Client: The target is the C-deglycosylation enzyme beta subunit from Sphingomonadales.

Target sequence: MFDKYILVDGSLRETADGFAFDAMLGYYRGLGLSMIEDLVVSIDGDPVSRDAISFDEGKGPITLDDMEQAYDRRWPFGNKATIAVKRPEALGAGDHQLSLKEVLRISYLPFPLVAEDSKMLTLAPTAAA

Starting minibinder: NPFLKRLFRRLLRRADGGKGNMTPEQLEKAIPEMMKSALRILERMGMSDLQIDMYMMMFSQMAEDYIEEMRRQQ

Predicted structure:
Amino acid sequence: MFDKYILVDGSLRETADGFAFDAMLGYYRGLGLSMIEDLVVSIDGDPVSRDAISFDEGKGPITLDDMEQAYDRRWPFGNKATIAVKRPEALGAGDHQLSLKEVLRISYLPFPLVAEDSKMLTLAPTAAA
Amino acid sequence: NPFLKRLFRRLLRRADGGKGNMTPEQLEKAIPEMMKSALRILERMGMSDLQIDMYMMMFSQMAEDYIEEMRRQQ
């Protein structure tokens, strides 16, 4: 039920060096960025390298590796964050199968919490320049 | 849990404006805001992290059960 709200409908869009989409935290409470172990992305069945991902909860884009030390930043539950992916090939307009897996360290749990969504998203129109 | 049932009903009435005719699809879209409101209430009550997680899991399950029942009655 609630995992299906992780990928935000209508948020898939092209960027200058790839694409971006919006996501929601799949855990009921806010979480410090340093507790996000991994964000695993694939598009149209193609896995995205961890090094190609940046994350932005509202305080500016940050790499997954830099998030490990970002003790001053949090992702509140119910708030969108932008995930941007560097990709040399343009996606092209139309429908794309997007998958996101969030691997979350929850301090009082002995195992990571995994939250996952996969759905077809349409590439959002870009504003005319 | 009678407390969670009352909390869920209160937040549901708030979400539908007291009209009682929300569709399952409308309720699904409202659930994230209802859960945020529930979390704030539990935090103000001074619950521990584990208690909050347990109550939030129960709340989300109640919401899923309610939506499923709404669909069965359509």

Consultant: All structures and effects here come from computational predictions of the binding interface, not from measurements.

Client: Would you expect the binder mutations p.Glu28Lys, p.Leu39Val, p.Asp49Glu and p.Asp53Thr together to destabilise the complex?

Consultant: Yes, it is likely destabilised. They span helices 2 and 3, but neither design can be placed reliably on the target, so no contacts explain the decline and no single mutation can be blamed. The start remains the running best.

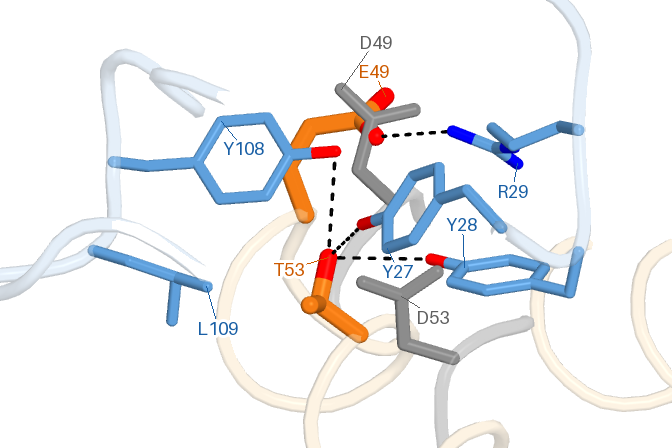
Binder mutations p.Asp53Thr and p.Asp49Glu near target Tyr28, Arg29 and Tyr108, with old side chains gray, new ones orange and target residues blue. The close-ups each come from a single predicted structure, whose polar contacts are dashed; the description keeps to bonds found in a majority of the models.

Client: How does p.Leu50Phe change affinity for the target?

Consultant: It probably leaves it unchanged. With an aromatic ring at this helix 3 position, the binder's placement is just as uncertain, so Leu50 stays.

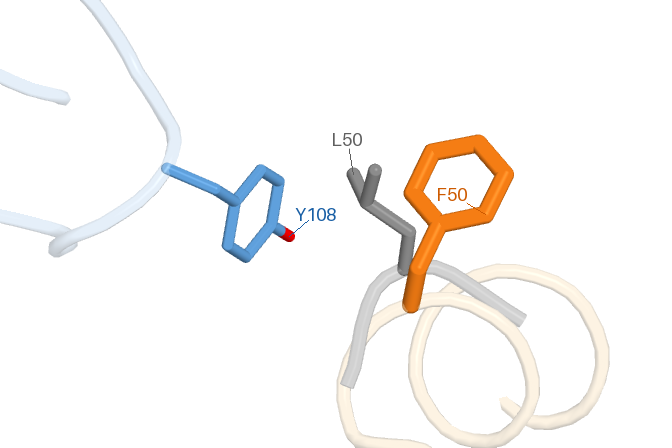
Mutation p.Leu50Phe with target Tyr108.

Client: Is complex formation favoured or disfavoured by p.Leu50Val?

Consultant: Neither, in the prediction. A smaller side chain also leaves the binding mode unresolved, so these two mutants say little about what position 50 prefers. Leucine is retained.

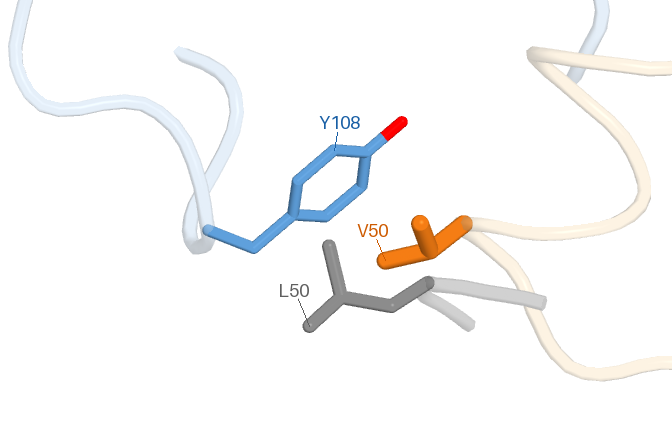
Mutation p.Leu50Val with target Tyr108.

Client: Is the interaction likely to be reinforced by p.Met57Gln?

Consultant: Yes, likely reinforced, and this mutant becomes the running best. The binder now takes a defined position on the target. Yet the polar Gln57, in helix 3, makes no consistent contact there, so its own contacts don't explain the gain.

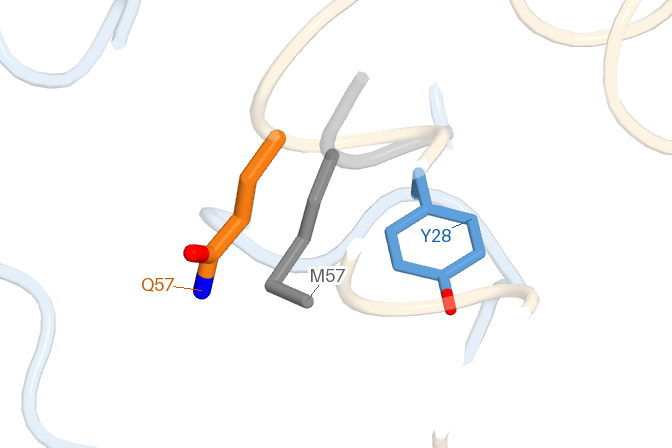
Mutation p.Met57Gln with target Tyr28.

Client: Would you expect p.Asp53Ile to destabilise the complex?

Consultant: Yes, it is likely destabilised, so Asp53 stays. This helix 3 residue lies against target Tyr28 and Tyr108 and hydrogen-bonds to both, including the backbone of Tyr28. Isoleucine's side chain cannot form such bonds, which may be why the binder loses its defined position.

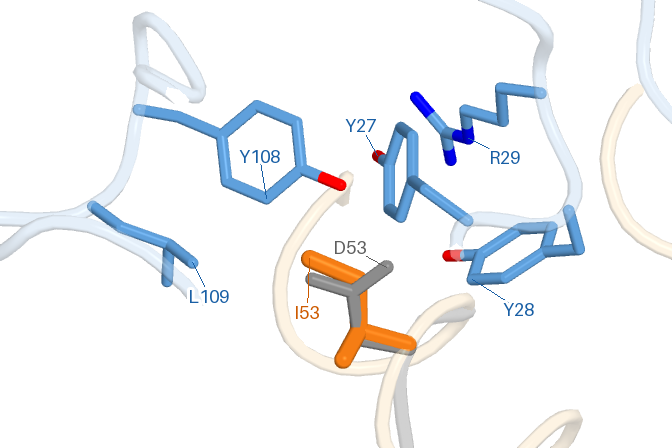
Mutation p.Asp53Ile laid onto the earlier design's pose, with target Tyr28, Arg29 and Tyr108.

Client: What does p.Met56Trp do to affinity?

Consultant: It probably lowers it sharply. Binder Met56, a turn further along helix 3, rests against target Tyr28, whereas the tryptophan mutant has no dependable placement. A broad, rigid ring may not fit where a flexible chain does. Methionine stays.

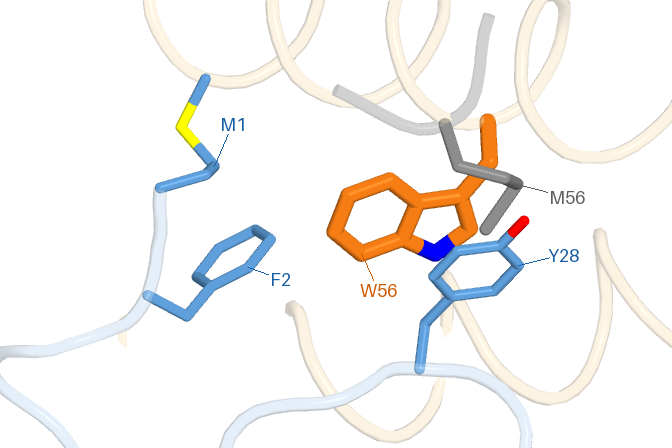
Mutation p.Met56Trp with target Met1, Phe2 and Tyr28.

Client: Does p.Leu39Phe favour or disfavour complex formation?

Consultant: It is predicted to favour it strongly, giving a new running best. Both side chains reach from helix 2 to target Tyr28 and Arg29, and binder Met35 now also touches target Met1. The flat phenyl face plausibly covers the tyrosine ring and arginine side chain better than leucine can.

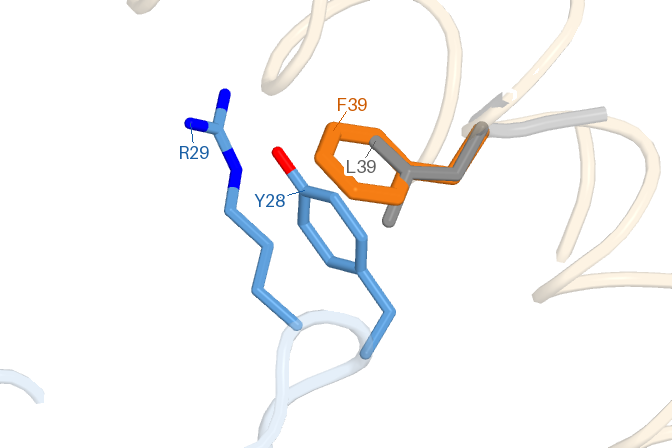
Mutation p.Leu39Phe with target Tyr28 and Arg29.

Client: Is p.Glu28His likely to reinforce the interaction?

Consultant: No, it likely undermines it severely, so Glu28 stays. This helix 2 glutamate hydrogen-bonds to target Tyr5. Histidine touches target Lys4 and Tyr5 but lacks that bond. Target Phe2 also trades binder Ile31 and Glu64 for Met35 and Ser60, and Met35 leaves target Met1. The lost bond and this reshuffling may both contribute.

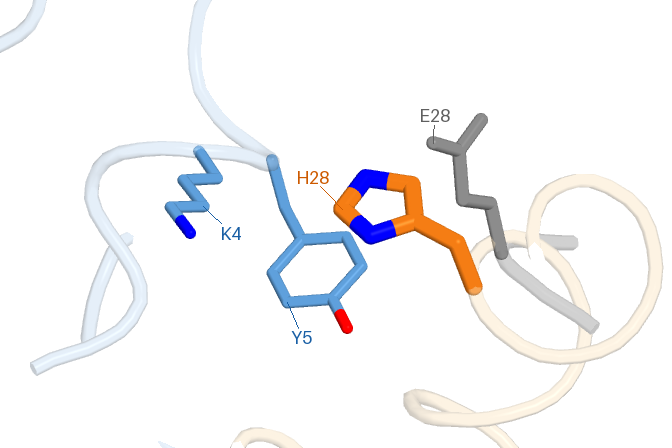
Mutation p.Glu28His with target Lys4 and Tyr5.

Client: Would you expect p.Asp53Met to destabilise the complex?

Consultant: Yes, it is likely destabilised a great deal, and the mutant is dropped. Binder Asp53 now forms a salt bridge with target Arg29 besides its hydrogen bonds to Tyr28 and Tyr108. Methionine can replace none of these, and the placement becomes uncertain. As with isoleucine, hydrophobic bulk seems a poor substitute for the carboxylate.

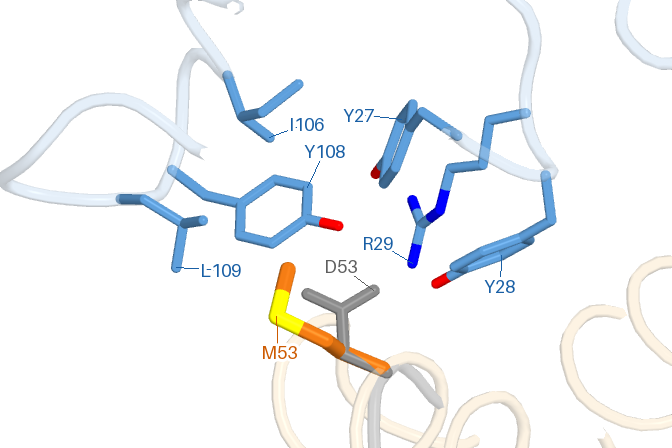
Mutation p.Asp53Met laid onto the earlier design's pose, with target Tyr28, Arg29 and Tyr108.

Client: How does p.Gln57Glu change affinity?

Consultant: It probably lowers it greatly, so Gln57 stays. By now this binder residue touches target Met1, and glutamate does too, but binder Met35 loses target Met1 and binder Glu64 loses target Phe2. Since the two side chains are nearly the same shape, the added negative charge is the likely cause.

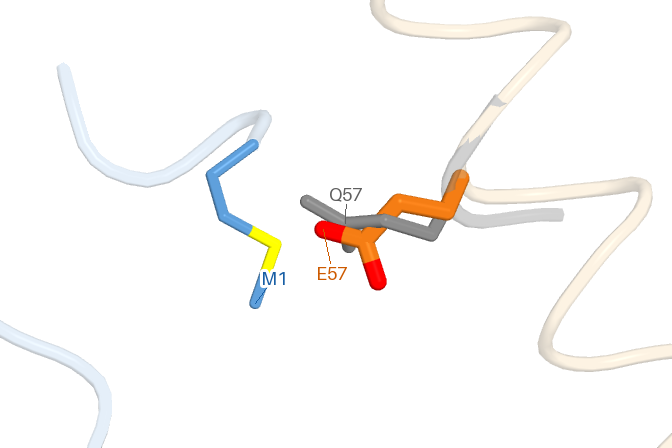
Mutation p.Gln57Glu with target Met1.

Client: Is complex formation favoured or disfavoured by p.Pro32Ile?

Consultant: Favoured, according to the prediction, and this becomes the running best. In helix 2, proline meets target Phe77 and Gly78, while isoleucine meets Phe2, Met24 and Phe77. Binder Met35 shifts from target Met1 to Phe2, and binder Glu64 gains a hydrogen bond to the target's Asp3 backbone.

There are costs: binder Glu28 loses its bond to target Tyr5 and nears the like-charged Asp9, and binder Asp53 loses its salt bridge. Better hydrophobic contact, or a more regular helix without proline, may outweigh them.

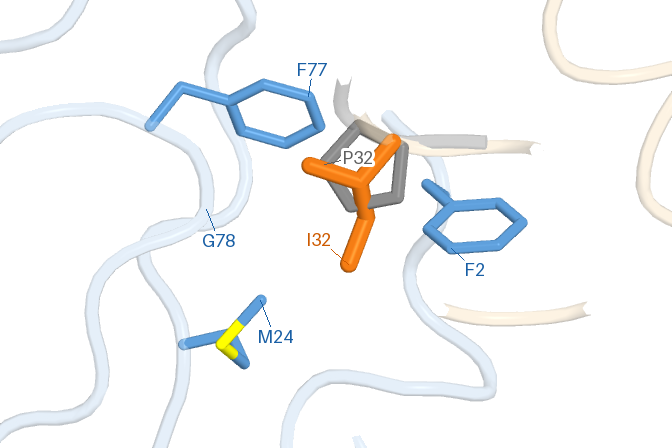
Mutation p.Pro32Ile with target Phe2, Met24, Phe77 and Gly78.

Client: Is the interaction likely to be reinforced by p.Lys36Pro?

Consultant: No, it is likely badly undermined, so Lys36 stays. The lysine lies along target Phe77 and hydrogen-bonds to its backbone. Proline cannot donate that bond and may kink helix 2, either of which could explain why the mutant finds no clear position.

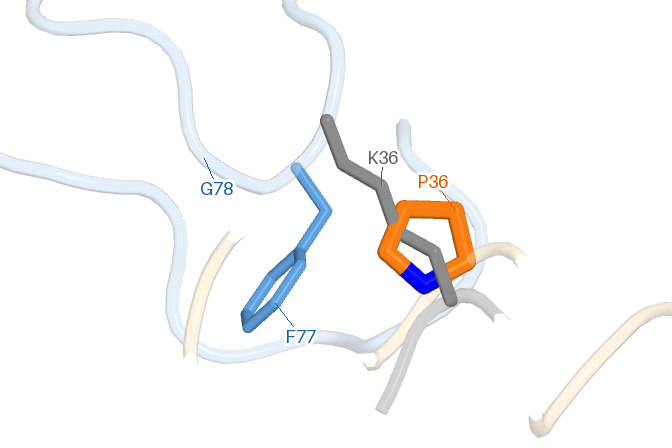
Mutation p.Lys36Pro with target Phe77 and Gly78.

Client: Would you expect p.Lys19Asn, p.Met35Lys, p.Ile52Asp and p.Gln57Met together to destabilise the complex?

Consultant: Yes, likely by a wide margin, and none is kept. Binder Lys19, in a loop, has no lasting target contact, but Met35 touches target Phe2 and Phe77, Ile52 touches target Tyr28, and Gln57 touches target Met1. The mutant cannot be placed reliably. Putting charges against aromatic rings is a plausible cause, though the four effects can't be separated.

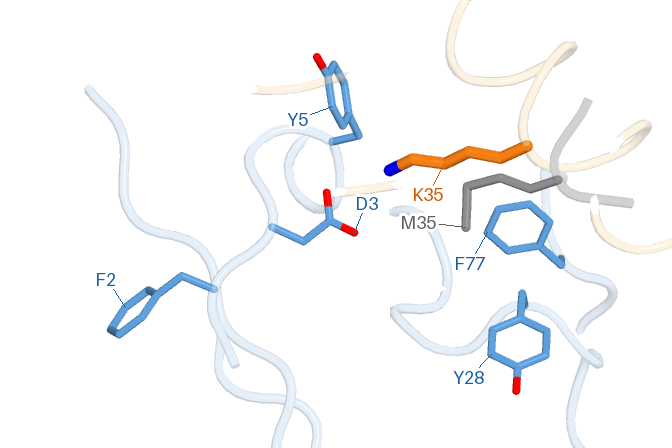
Mutation p.Met35Lys with target Phe2, Tyr28 and Phe77.

Client: How does p.Ile32Val change affinity?

Consultant: It probably leaves it about the same, and Ile32 stays. Valine gives up target Phe2 and Met24 and touches Phe77 and Gly78, just as proline did. That suggests isoleucine's extra reach matters less than having a hydrophobic residue other than proline in this helix.

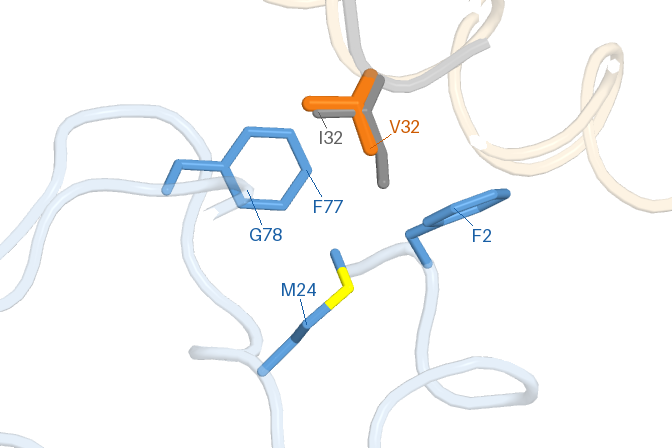
Mutation p.Ile32Val with target Phe2, Met24, Phe77 and Gly78.

Client: Is complex formation favoured or disfavoured by p.Ile52Val?

Consultant: Neither; it is predicted to be essentially unaffected. Both side chains reach target Tyr28 from helix 3, so isoleucine's extra carbon appears dispensable. The running best keeps Ile52.

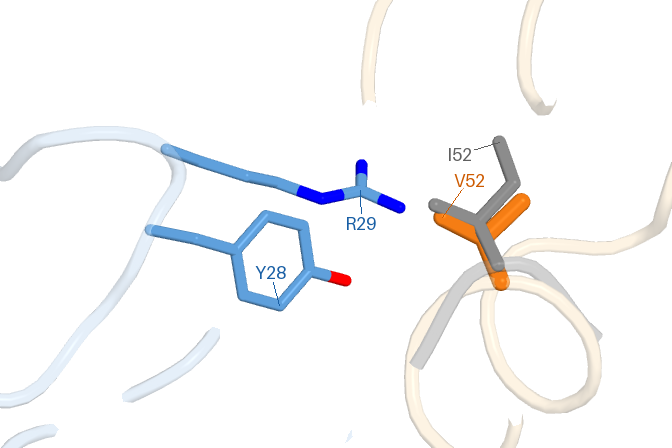
Mutation p.Ile52Val with target Tyr28 and Arg29.

Client: Are p.Pro2Glu, p.Arg13Lys, p.Ile31Ala and p.Glu43Arg together likely to reinforce the interaction?

Consultant: Yes, it is likely reinforced, and all four enter the running best. Binder positions 2 and 13 in helix 1, and 43 in helix 2, make no regular target contact before or after. Ala31 touches target Phe2 as isoleucine did, while binder Ile32 loses target Met24. These contacts don't account for the gain, and no one mutation can take the credit.

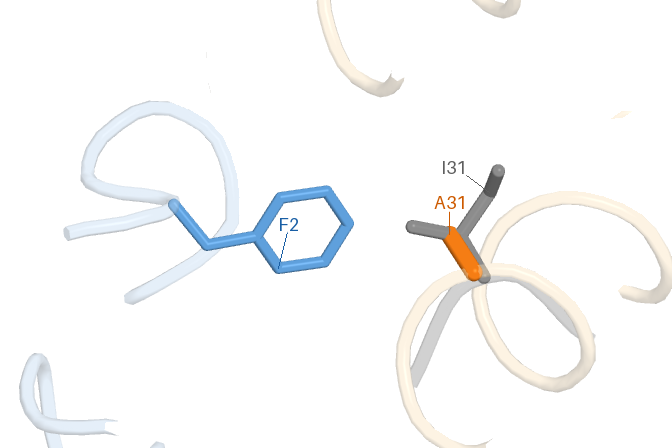
Mutation p.Ile31Ala with target Phe2.

Client: Would you expect p.Met56Lys to destabilise the complex?

Consultant: Yes, it is likely heavily destabilised, so Met56 stays. The methionine now touches target Met1 as well as Tyr28, and with lysine the binding mode becomes uncertain. Lysine is similarly flexible but would bring a charge into a hydrophobic spot. Taken with the tryptophan mutant, this suggests a need for a side chain both slender and nonpolar.

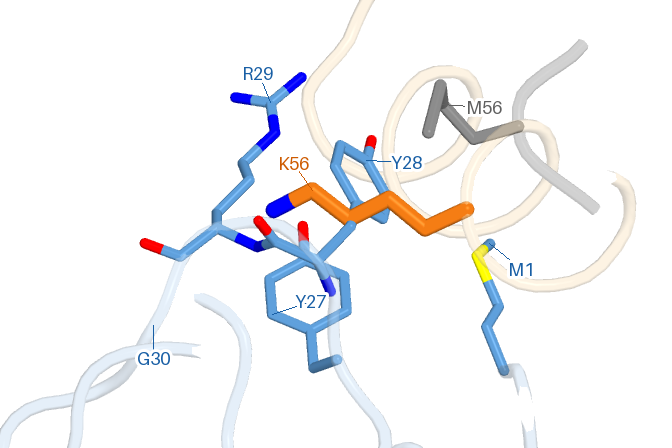
Mutation p.Met56Lys laid onto the earlier design's pose, with target Met1, Tyr28 and Arg29.

Client: How does p.Ala63Lys change affinity?

Consultant: It probably lowers it, so Ala63 stays. This helix 3 alanine only grazes target Phe2, while lysine forms a salt bridge with target Asp3. However, Phe2 swaps binder Ala31 and Ile32 for Asp53, Met56 and Gln57, and binder Glu28 loses target Tyr5. The new ion pair apparently doesn't repay the contacts that helix 2 gives up.

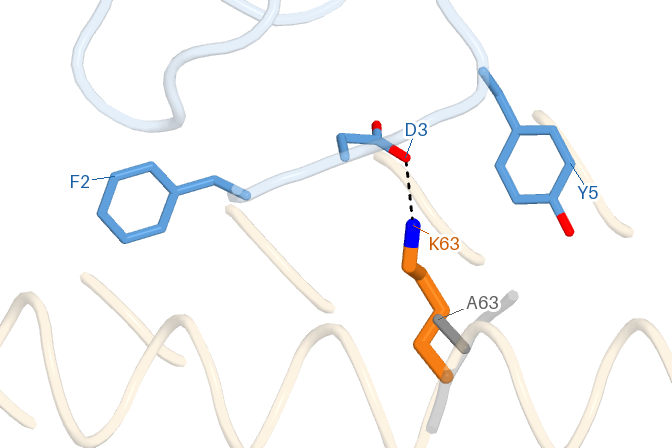
Mutation p.Ala63Lys with target Phe2, Asp3 and Tyr5.

Client: Which design comes out best overall?

Consultant: The one carrying p.Pro2Glu, p.Arg13Lys, p.Ile31Ala, p.Pro32Ile, p.Leu39Phe, p.Glu43Arg and p.Met57Gln. It is predicted to bind far better than the start, with a confidently modelled interface.

Its sequence: NEFLKRLFRRLLKRADGGKGNMTPEQLEKAAIEMMKSAFRILRRMGMSDLQIDMYMQMFSQMAEDYIEEMRRQQ

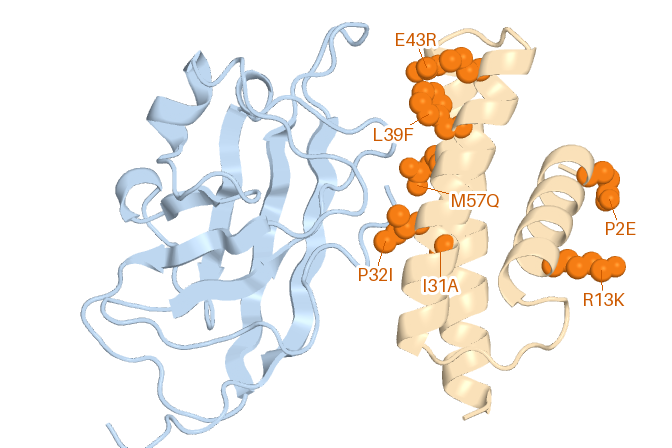
The whole final complex, with the target pale blue, the binder pale orange and side chains that differ from the start as orange spheres.

Client: What does this target want from a binder?

Consultant: The predictions favour two helices covering loops rich in aromatic residues. Around target Phe2 and Phe77, they favour hydrophobic side chains at binder positions 31, 32 and 35, with alanine sufficient at 31 and isoleucine or valine at 32, followed by Lys36. Against target Tyr28, they favour phenylalanine at 39, isoleucine or valine at 52, and methionine at 56.

The polar anchor is binder Asp53, hydrogen-bonded to target Tyr28 and Tyr108. Neutral Gln57 suits target Met1, and binder Glu28 is preferred to histidine beside target Tyr5. Other final contacts have no separate test behind them: binder Asp49 pairs with target Arg29, Glu64 bonds to the backbone of target Asp3 and Lys4, and Ile67 meets target Phe2 and Tyr5.

The predictions disfavour proline at binder positions 32 and 36, hydrophobic replacements at 53, a bulky ring or positive charge at 56, a negative charge at 57, and a lysine at 63 that gains a salt bridge while disturbing the contacts around target Phe2.